# Fitting a helical minibinder to a Neisseria DUF4440 protein

The site on this Neisseria DUF4440 domain-containing protein posed a problem of mixed chemistry. Its helices presented aromatic and aliphatic side chains alongside charged ones, so a binder had to cover greasy surface without stranding charges away from water.

Target sequence: MKSALYTLLLSAVFIPLNVHAAPADDEALKQLATVFHNARATGNAKSFADAAYISPEYCTSTQSLEECRTSMAEYLALGWENPNDRWKKNFTVQRIEYGNKKNQAVIHTTTTSVNGQPLIVRWKAIKIDGKWLSDNLGVEVDDAP

Starting binder, 67 residues: MSEEELEEAVEEAKEYIVELIKNTPDEEEQHEKVLEFLKKLKDTGIFSAETFAEFAITAFESFKENR

In silico complex, binder last:
Amino acid sequence: MKSALYTLLLSAVFIPLNVHAAPADDEALKQLATVFHNARATGNAKSFADAAYISPEYCTSTQSLEECRTSMAEYLALGWENPNDRWKKNFTVQRIEYGNKKNQAVIHTTTTSVNGQPLIVRWKAIKIDGKWLSDNLGVEVDDAP
Amino acid sequence: MSEEELEEAVEEAKEYIVELIKNTPDEEEQHEKVLEFLKKLKDTGIFSAETFAEFAITAFESFKENR
Repeated sequence: MKSALYTLLLSAVFIPLNVHAAPADDEALKQLATVFHNARATGNAKSFADAAYISPEYCTSTQSLEECRTSMAEYLALGWENPNDRWKKNFTVQRIEYGNKKNQAVIHTTTTSVNGQPLIVRWKAIKIDGKWLSDNLGVEVDDAP
Repeated sequence: MSEEELEEAVEEAKEYIVELIKNTPDEEEQHEKVLEFLKKLKDTGIFSAETFAEFAITAFESFKENR
């Protein structure tokens, strides 16, 4: 009898699921998107990699996390050196989609390539030790209509 | 270039990165050779910056597998 009553109370506690992330998370993620879009608009691969969490499984056993991030920045820099493959500075945060875990999010943005192509961009983000970072440099880019 | 041709070129480049690392025993030389190859791909002008992120992930997974 007692366990059934406690179970009902616990189940009721789980029901209010429309809780959004705190306003501080929304603002931090908008600021993170600004870092990402500034990096892509200027071709600054280092500033993007510096705002990233890289899972240890992608690093060699002999690398520090800093060395691992630096290597990722080098590979990105090659793709980002072309001024014709940059985005314009102006962008819009369309929405922030939080995952089932509060430490995961997708930042939905729109921007325009330097050549005028409208783009829809989805940035994967993860909260590590209270700080929002790129989730393993995860980004998806589509041409917008 | 068609979208299908570009996708095939991306997959061929990833396969080349894997083979290049597999055939290079020294880790420092692996990184140097991969960066040199990626510079050649950059000079073609056909791959997006986001595709270079895919190349980076491919390289790091292959470095891990060949230590």

Each candidate carried substitutions made in the parent, the best design up to that point. All structures, and all verdicts on whether binding rose, fell or held, were computed rather than measured.

## Helix 3 and the surface beneath it

The first candidate, F60→I, had weaker predicted binding than the starting design. On binder helix 3, F60 had rested against target S71, M72 and Y75. Isoleucine kept M72 and touched target Y58 but lost S71 and Y75, suggesting that a branched chain could not span the surface covered by a flat ring.

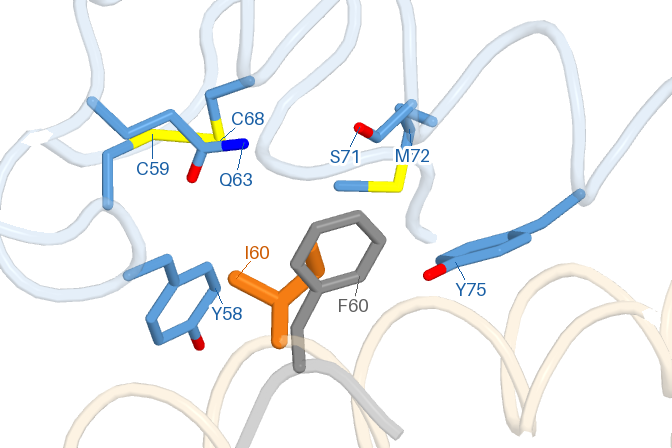
F60→I near target Y58, S71, M72 and Y75, with the old side chain gray, the new one orange and target residues blue. In every panel, a dashed line is a polar contact in that particular model; the text goes by what most predictions agree on, which may be fewer bonds.

E50→D also weakened predicted binding. Aspartate preserved the salt bridge to target R40 but, being a methylene shorter, no longer reached target V141. Hydrogen bonds appeared elsewhere, while binder A49 and A56 lost their packing against target W80 and Y75, respectively. Reach seemed to matter here as well as charge.

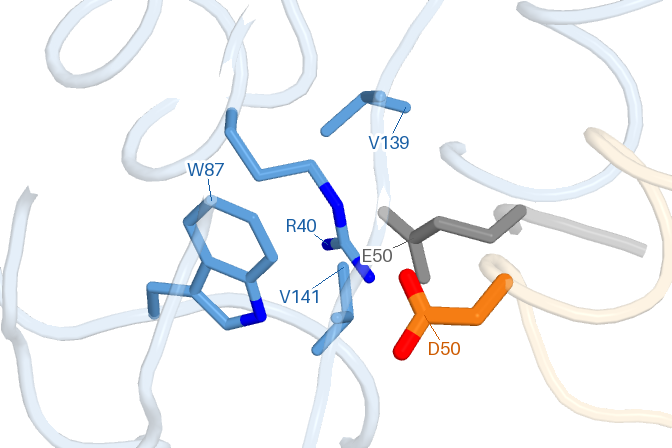
E50→D beside target R40, W87, V139 and V141.

With F60→V, predicted binding was again weaker. Like isoleucine, valine met target Y58 and M72 while giving up S71 and Y75, and binder L35 also came away from target E74. Hydrophobicity alone was apparently insufficient.

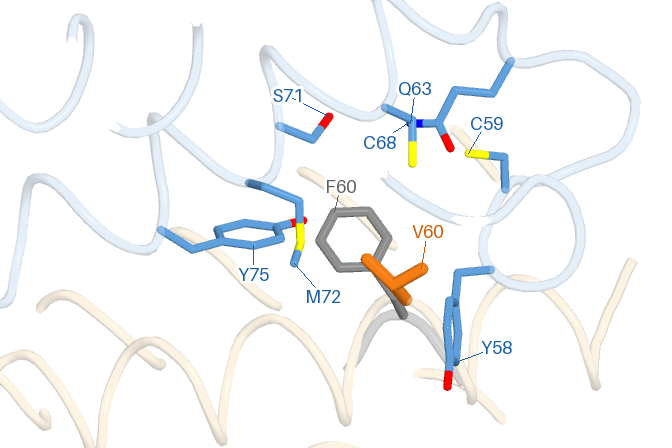
F60→V among target Y58, S71, M72 and Y75.

A49→W made predicted binding far weaker. The alanine, on helix 3, had sat against target W80 with its backbone hydrogen-bonded to target D85. The candidate could not be placed reliably on the target, so crowding by the large indole was only a plausible explanation.

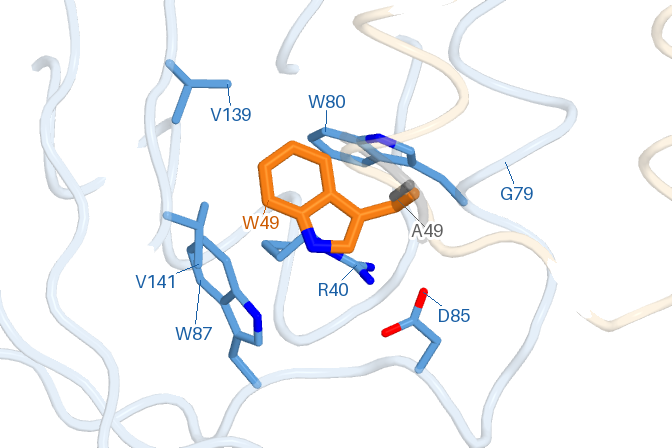
A49→W with target R40, G79, W80 and D85.

The pair F52→I/A53→E gave weaker predicted binding, leaving the starting design as the parent. I52 retained the phenylalanine's contacts with target L78 and G79. Whereas A53 had only grazed target L76, glutamate lay against L76, R40 and W80, forming a salt bridge to R40 and a hydrogen bond to W80. Partly burying a carboxylate may have cost more than these bonds repaid, but the loss of the ring at 52 could equally have been responsible.

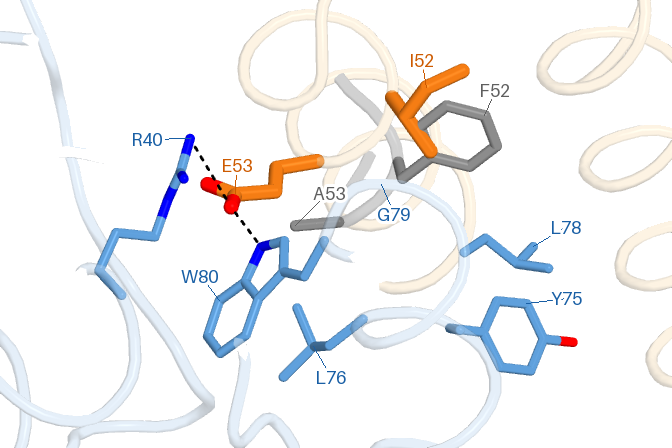
F52→I/A53→E facing target R40, L76, L78, G79 and W80.

A53→I/K64→A strengthened predicted binding and became the parent. Isoleucine reached into a hydrophobic cluster of target F48, L76, W80 and L137, and the backbone of binder A49 gained a hydrogen bond to W80. Farther along helix 3, A64 gave up most of the lysine's contact with target E57. Filling the cluster seemed the likelier source of the gain, although neither substitution was tested alone.

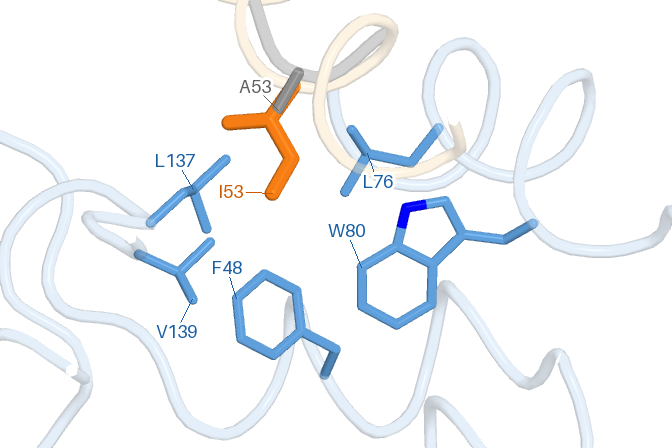
A53→I amid target F48, L76, W80 and L137.

## Helix 2 beside target E74

Predicted binding was stronger with L35→K, which was carried forward. The leucine on helix 2 had leaned on target E74 and Y75. Lysine kept the Y75 contact and formed a salt bridge with E74. It probably suited this boundary because its methylenes could lie against the ring while its amino group met the acid.

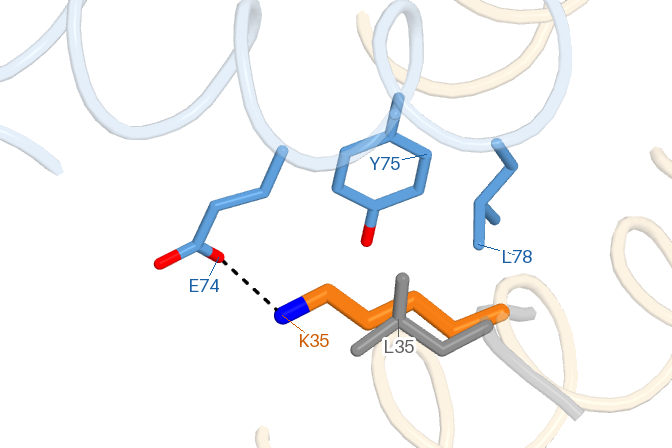
L35→K next to target E74, Y75 and L78.

## Positions 49 and 60 on helix 3

For A49→V/F60→V, predicted binding was far weaker than the new parent's. V49 touched target R40, G79 and W80 but lacked the alanine's backbone hydrogen bonds to W80 and D85. V60 again lost target S71 and Y75, and binder I53 parted from target F48 and W80. Extra bulk at 49 may have displaced the helix, though F60→V had already been unfavorable alone and the two effects could not be separated.

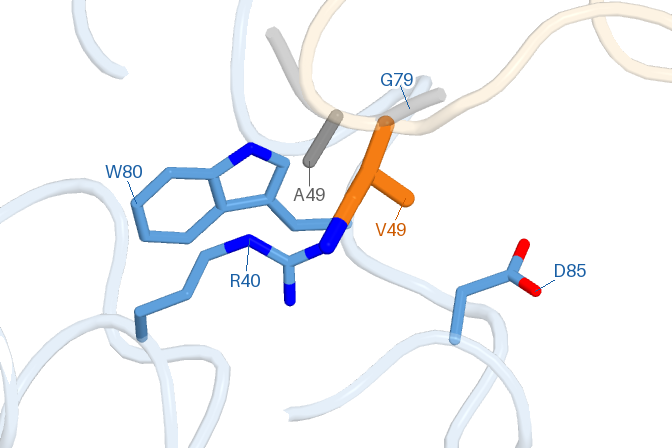
A49→V against target R40, G79, W80 and D85.

A49→S, on its own, left predicted binding far weaker. Serine hydrogen-bonded to target D85 and the backbone of G79, but the alanine's packing against target R40 and W80 disappeared, as did its backbone bond to W80. Binder I53 also lost target F48 and L137. Even an added hydroxyl seemed enough to disturb how the helix sat.

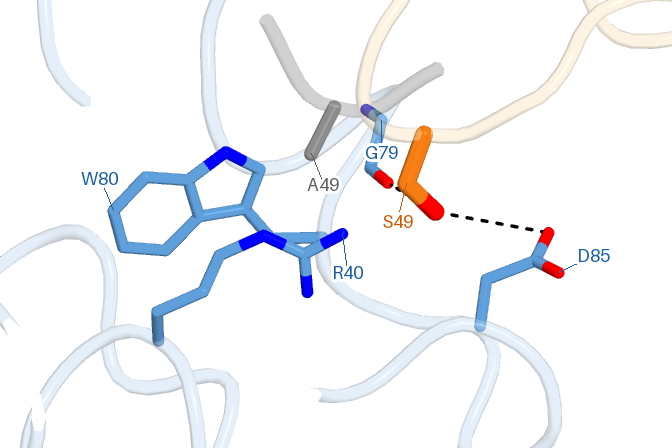
A49→S with target R40, G79, W80 and D85 nearby.

Much weaker predicted binding followed F60→M. In this parent, F60 touched target Y58, S71, M72 and Y75, and methionine kept all but S71. That small difference did not explain so large a drop. Taken with isoleucine and valine, it suggested a need for the ring's rigid, flat shape.

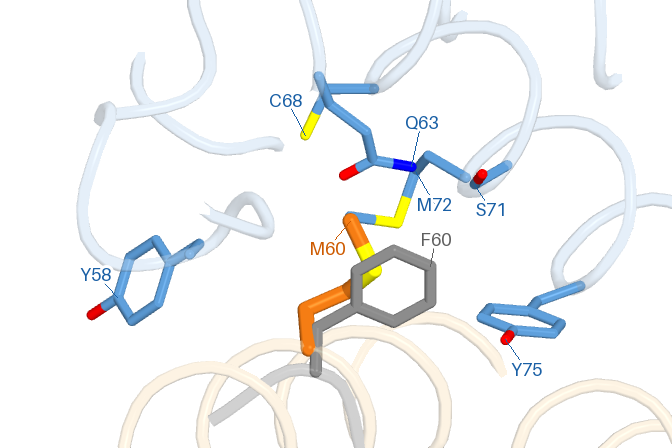
F60→M surrounded by target Y58, C68, S71, M72 and Y75.

## Around target Y75 and L78

H31→F produced stronger predicted binding and joined the parent. The histidine on helix 2 had offered a hydrogen bond to target Y75. Phenylalanine lay against target S71, E74 and Y75 while bonding to Y75 through its backbone, and binder A56 and A59 also closed onto that tyrosine. The benefit probably came from enclosing Y75 more fully between the binder's helices.

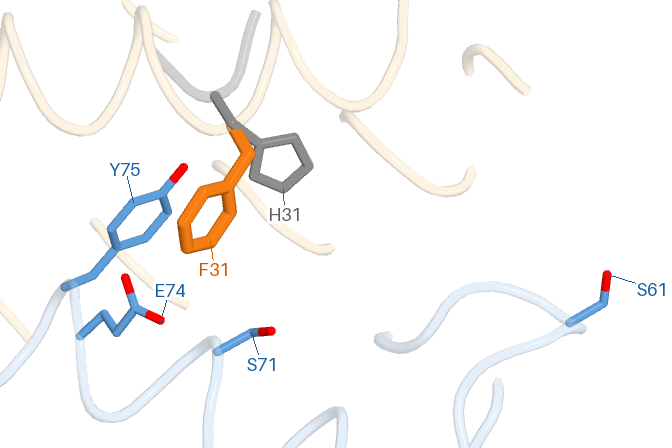
H31→F alongside target S71, E74 and Y75.

At the same position, F31→K weakened predicted binding sharply. The backbone hydrogen bond to target Y75 survived, but the ring's packing was gone, and no salt bridge to target E74 replaced it. Position 31 appeared to reward a broad nonpolar face, which neither histidine nor lysine supplied.

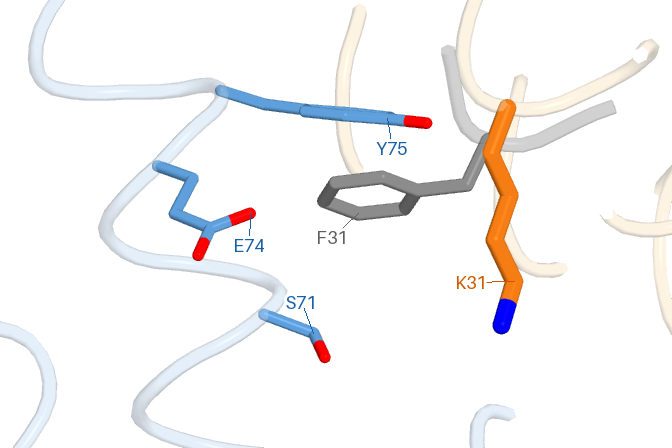
F31→K near target S71, E74 and Y75.

The candidate K42→H/I57→P was predicted to bind far more weakly. In the parent, K42 on helix 2 had contacted target L78, and I57 on helix 3 had contacted target M72. No trustworthy arrangement emerged for the new complex. Proline lacks the amide hydrogen a helix needs and may have distorted helix 3, but a contribution from histidine could not be excluded.

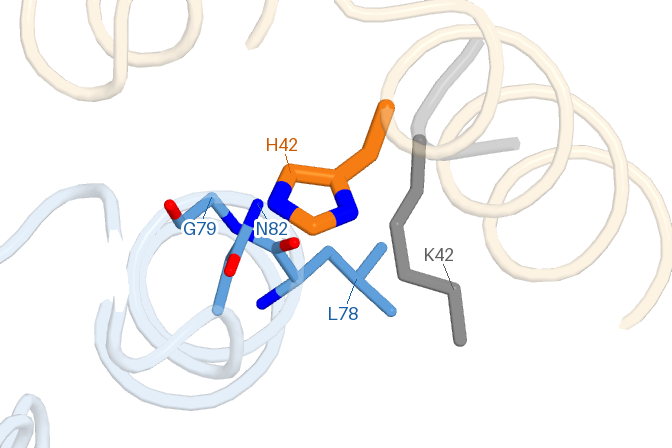
K42→H beside target L78, G79 and N82.

K42→R left predicted binding essentially unchanged, so the parent kept its lysine. Arginine maintained the contact with target L78 and added a salt bridge to target E81, while binder L38 lost touch with L78. These changes may have offset each other, or the ion pair may have been worth little in competition with water.

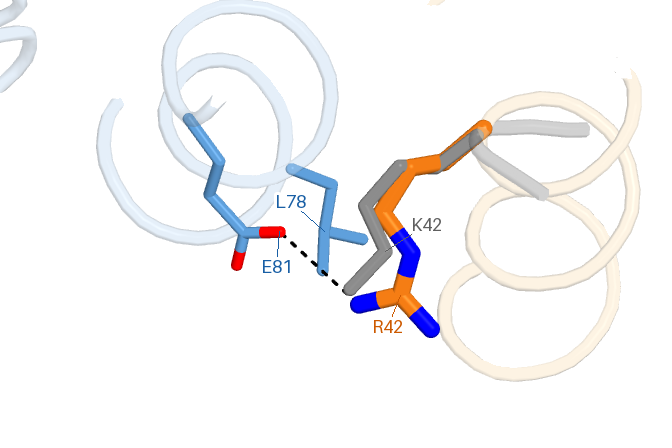
K42→R with target L78 and E81.

## The nonpolar face of helix 3

With A56→V/F60→V, predicted binding became far weaker. A56 had sat against target Y75, and F60 had by then spanned target Y58, C68, S71, M72 and Y75. The candidate's placement was too uncertain to read contacts from. Valine may have crowded position 56, compounding the loss of the ring at 60, but its own effect was not isolated.

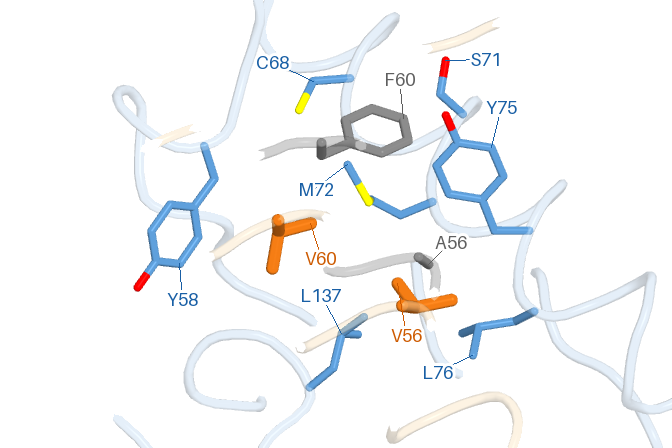
A56→V/F60→V opposite target Y58, M72, Y75 and L76.

I53→F greatly weakened predicted binding. The ring still met target F48, L76 and W80 but exchanged L137 for V139. Elsewhere, binder A49 lost target R40, binder I57 lost target M72, and binder E61 lost its hydrogen bond to target Y58, although other contacts formed. Phenylalanine was probably too bulky to fit without shifting the helix.

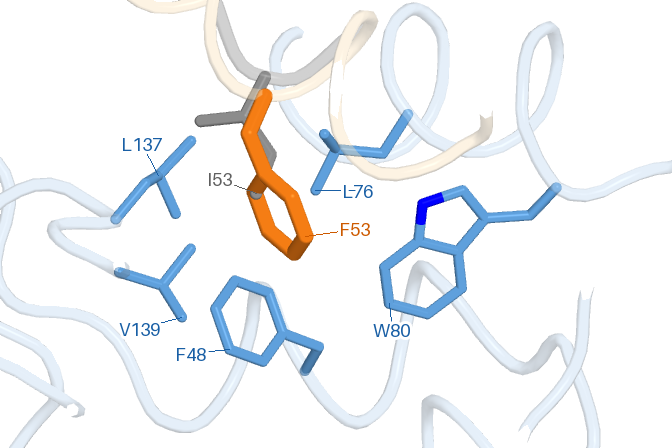
I53→F among target F48, L76, W80, L137 and V139.

## The interface as a whole

The best design carried H31→F/L35→K/A53→I/K64→A. Its predicted binding was far stronger than the starting design's, and its interface was modelled with confidence.

Final binder sequence: MSEEELEEAVEEAKEYIVELIKNTPDEEEQFEKVKEFLKKLKDTGIFSAETFIEFAITAFESFAENR

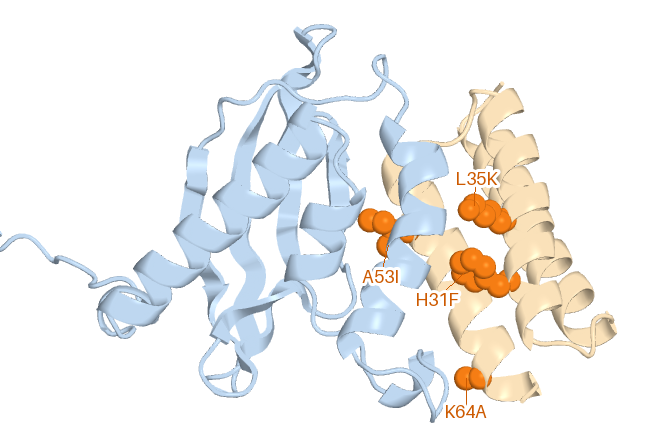
The whole final complex, with the target pale blue, the binder pale orange and side chains that differ from the start as orange spheres.

The predictions favored a binder that surrounded target Y75 with nonpolar surface. Phenylalanines at binder positions 31 and 60 were central, accompanied by V34, L38, A56, A59 and F63. The cluster of target F48, L76, W80 and L137 appeared best served by a medium-sized aliphatic residue, isoleucine, at binder position 53. Alanine was preferred at 49, where the binder's backbone bonded to target W80 and D85.

Charge was favored where a long side chain could both pack and pair, as binder K35 did with target Y75 and E74, and binder E50 with target V141 and R40. Binder position 42 accepted lysine or arginine. The predictions argued against replacing the phenylalanine at 31 or 60, enlarging 49, shortening 50 or putting a ring at 53. Less certainly, since each came with another substitution, they also disfavored glutamate at 53, valine at 56 and proline within helix 3.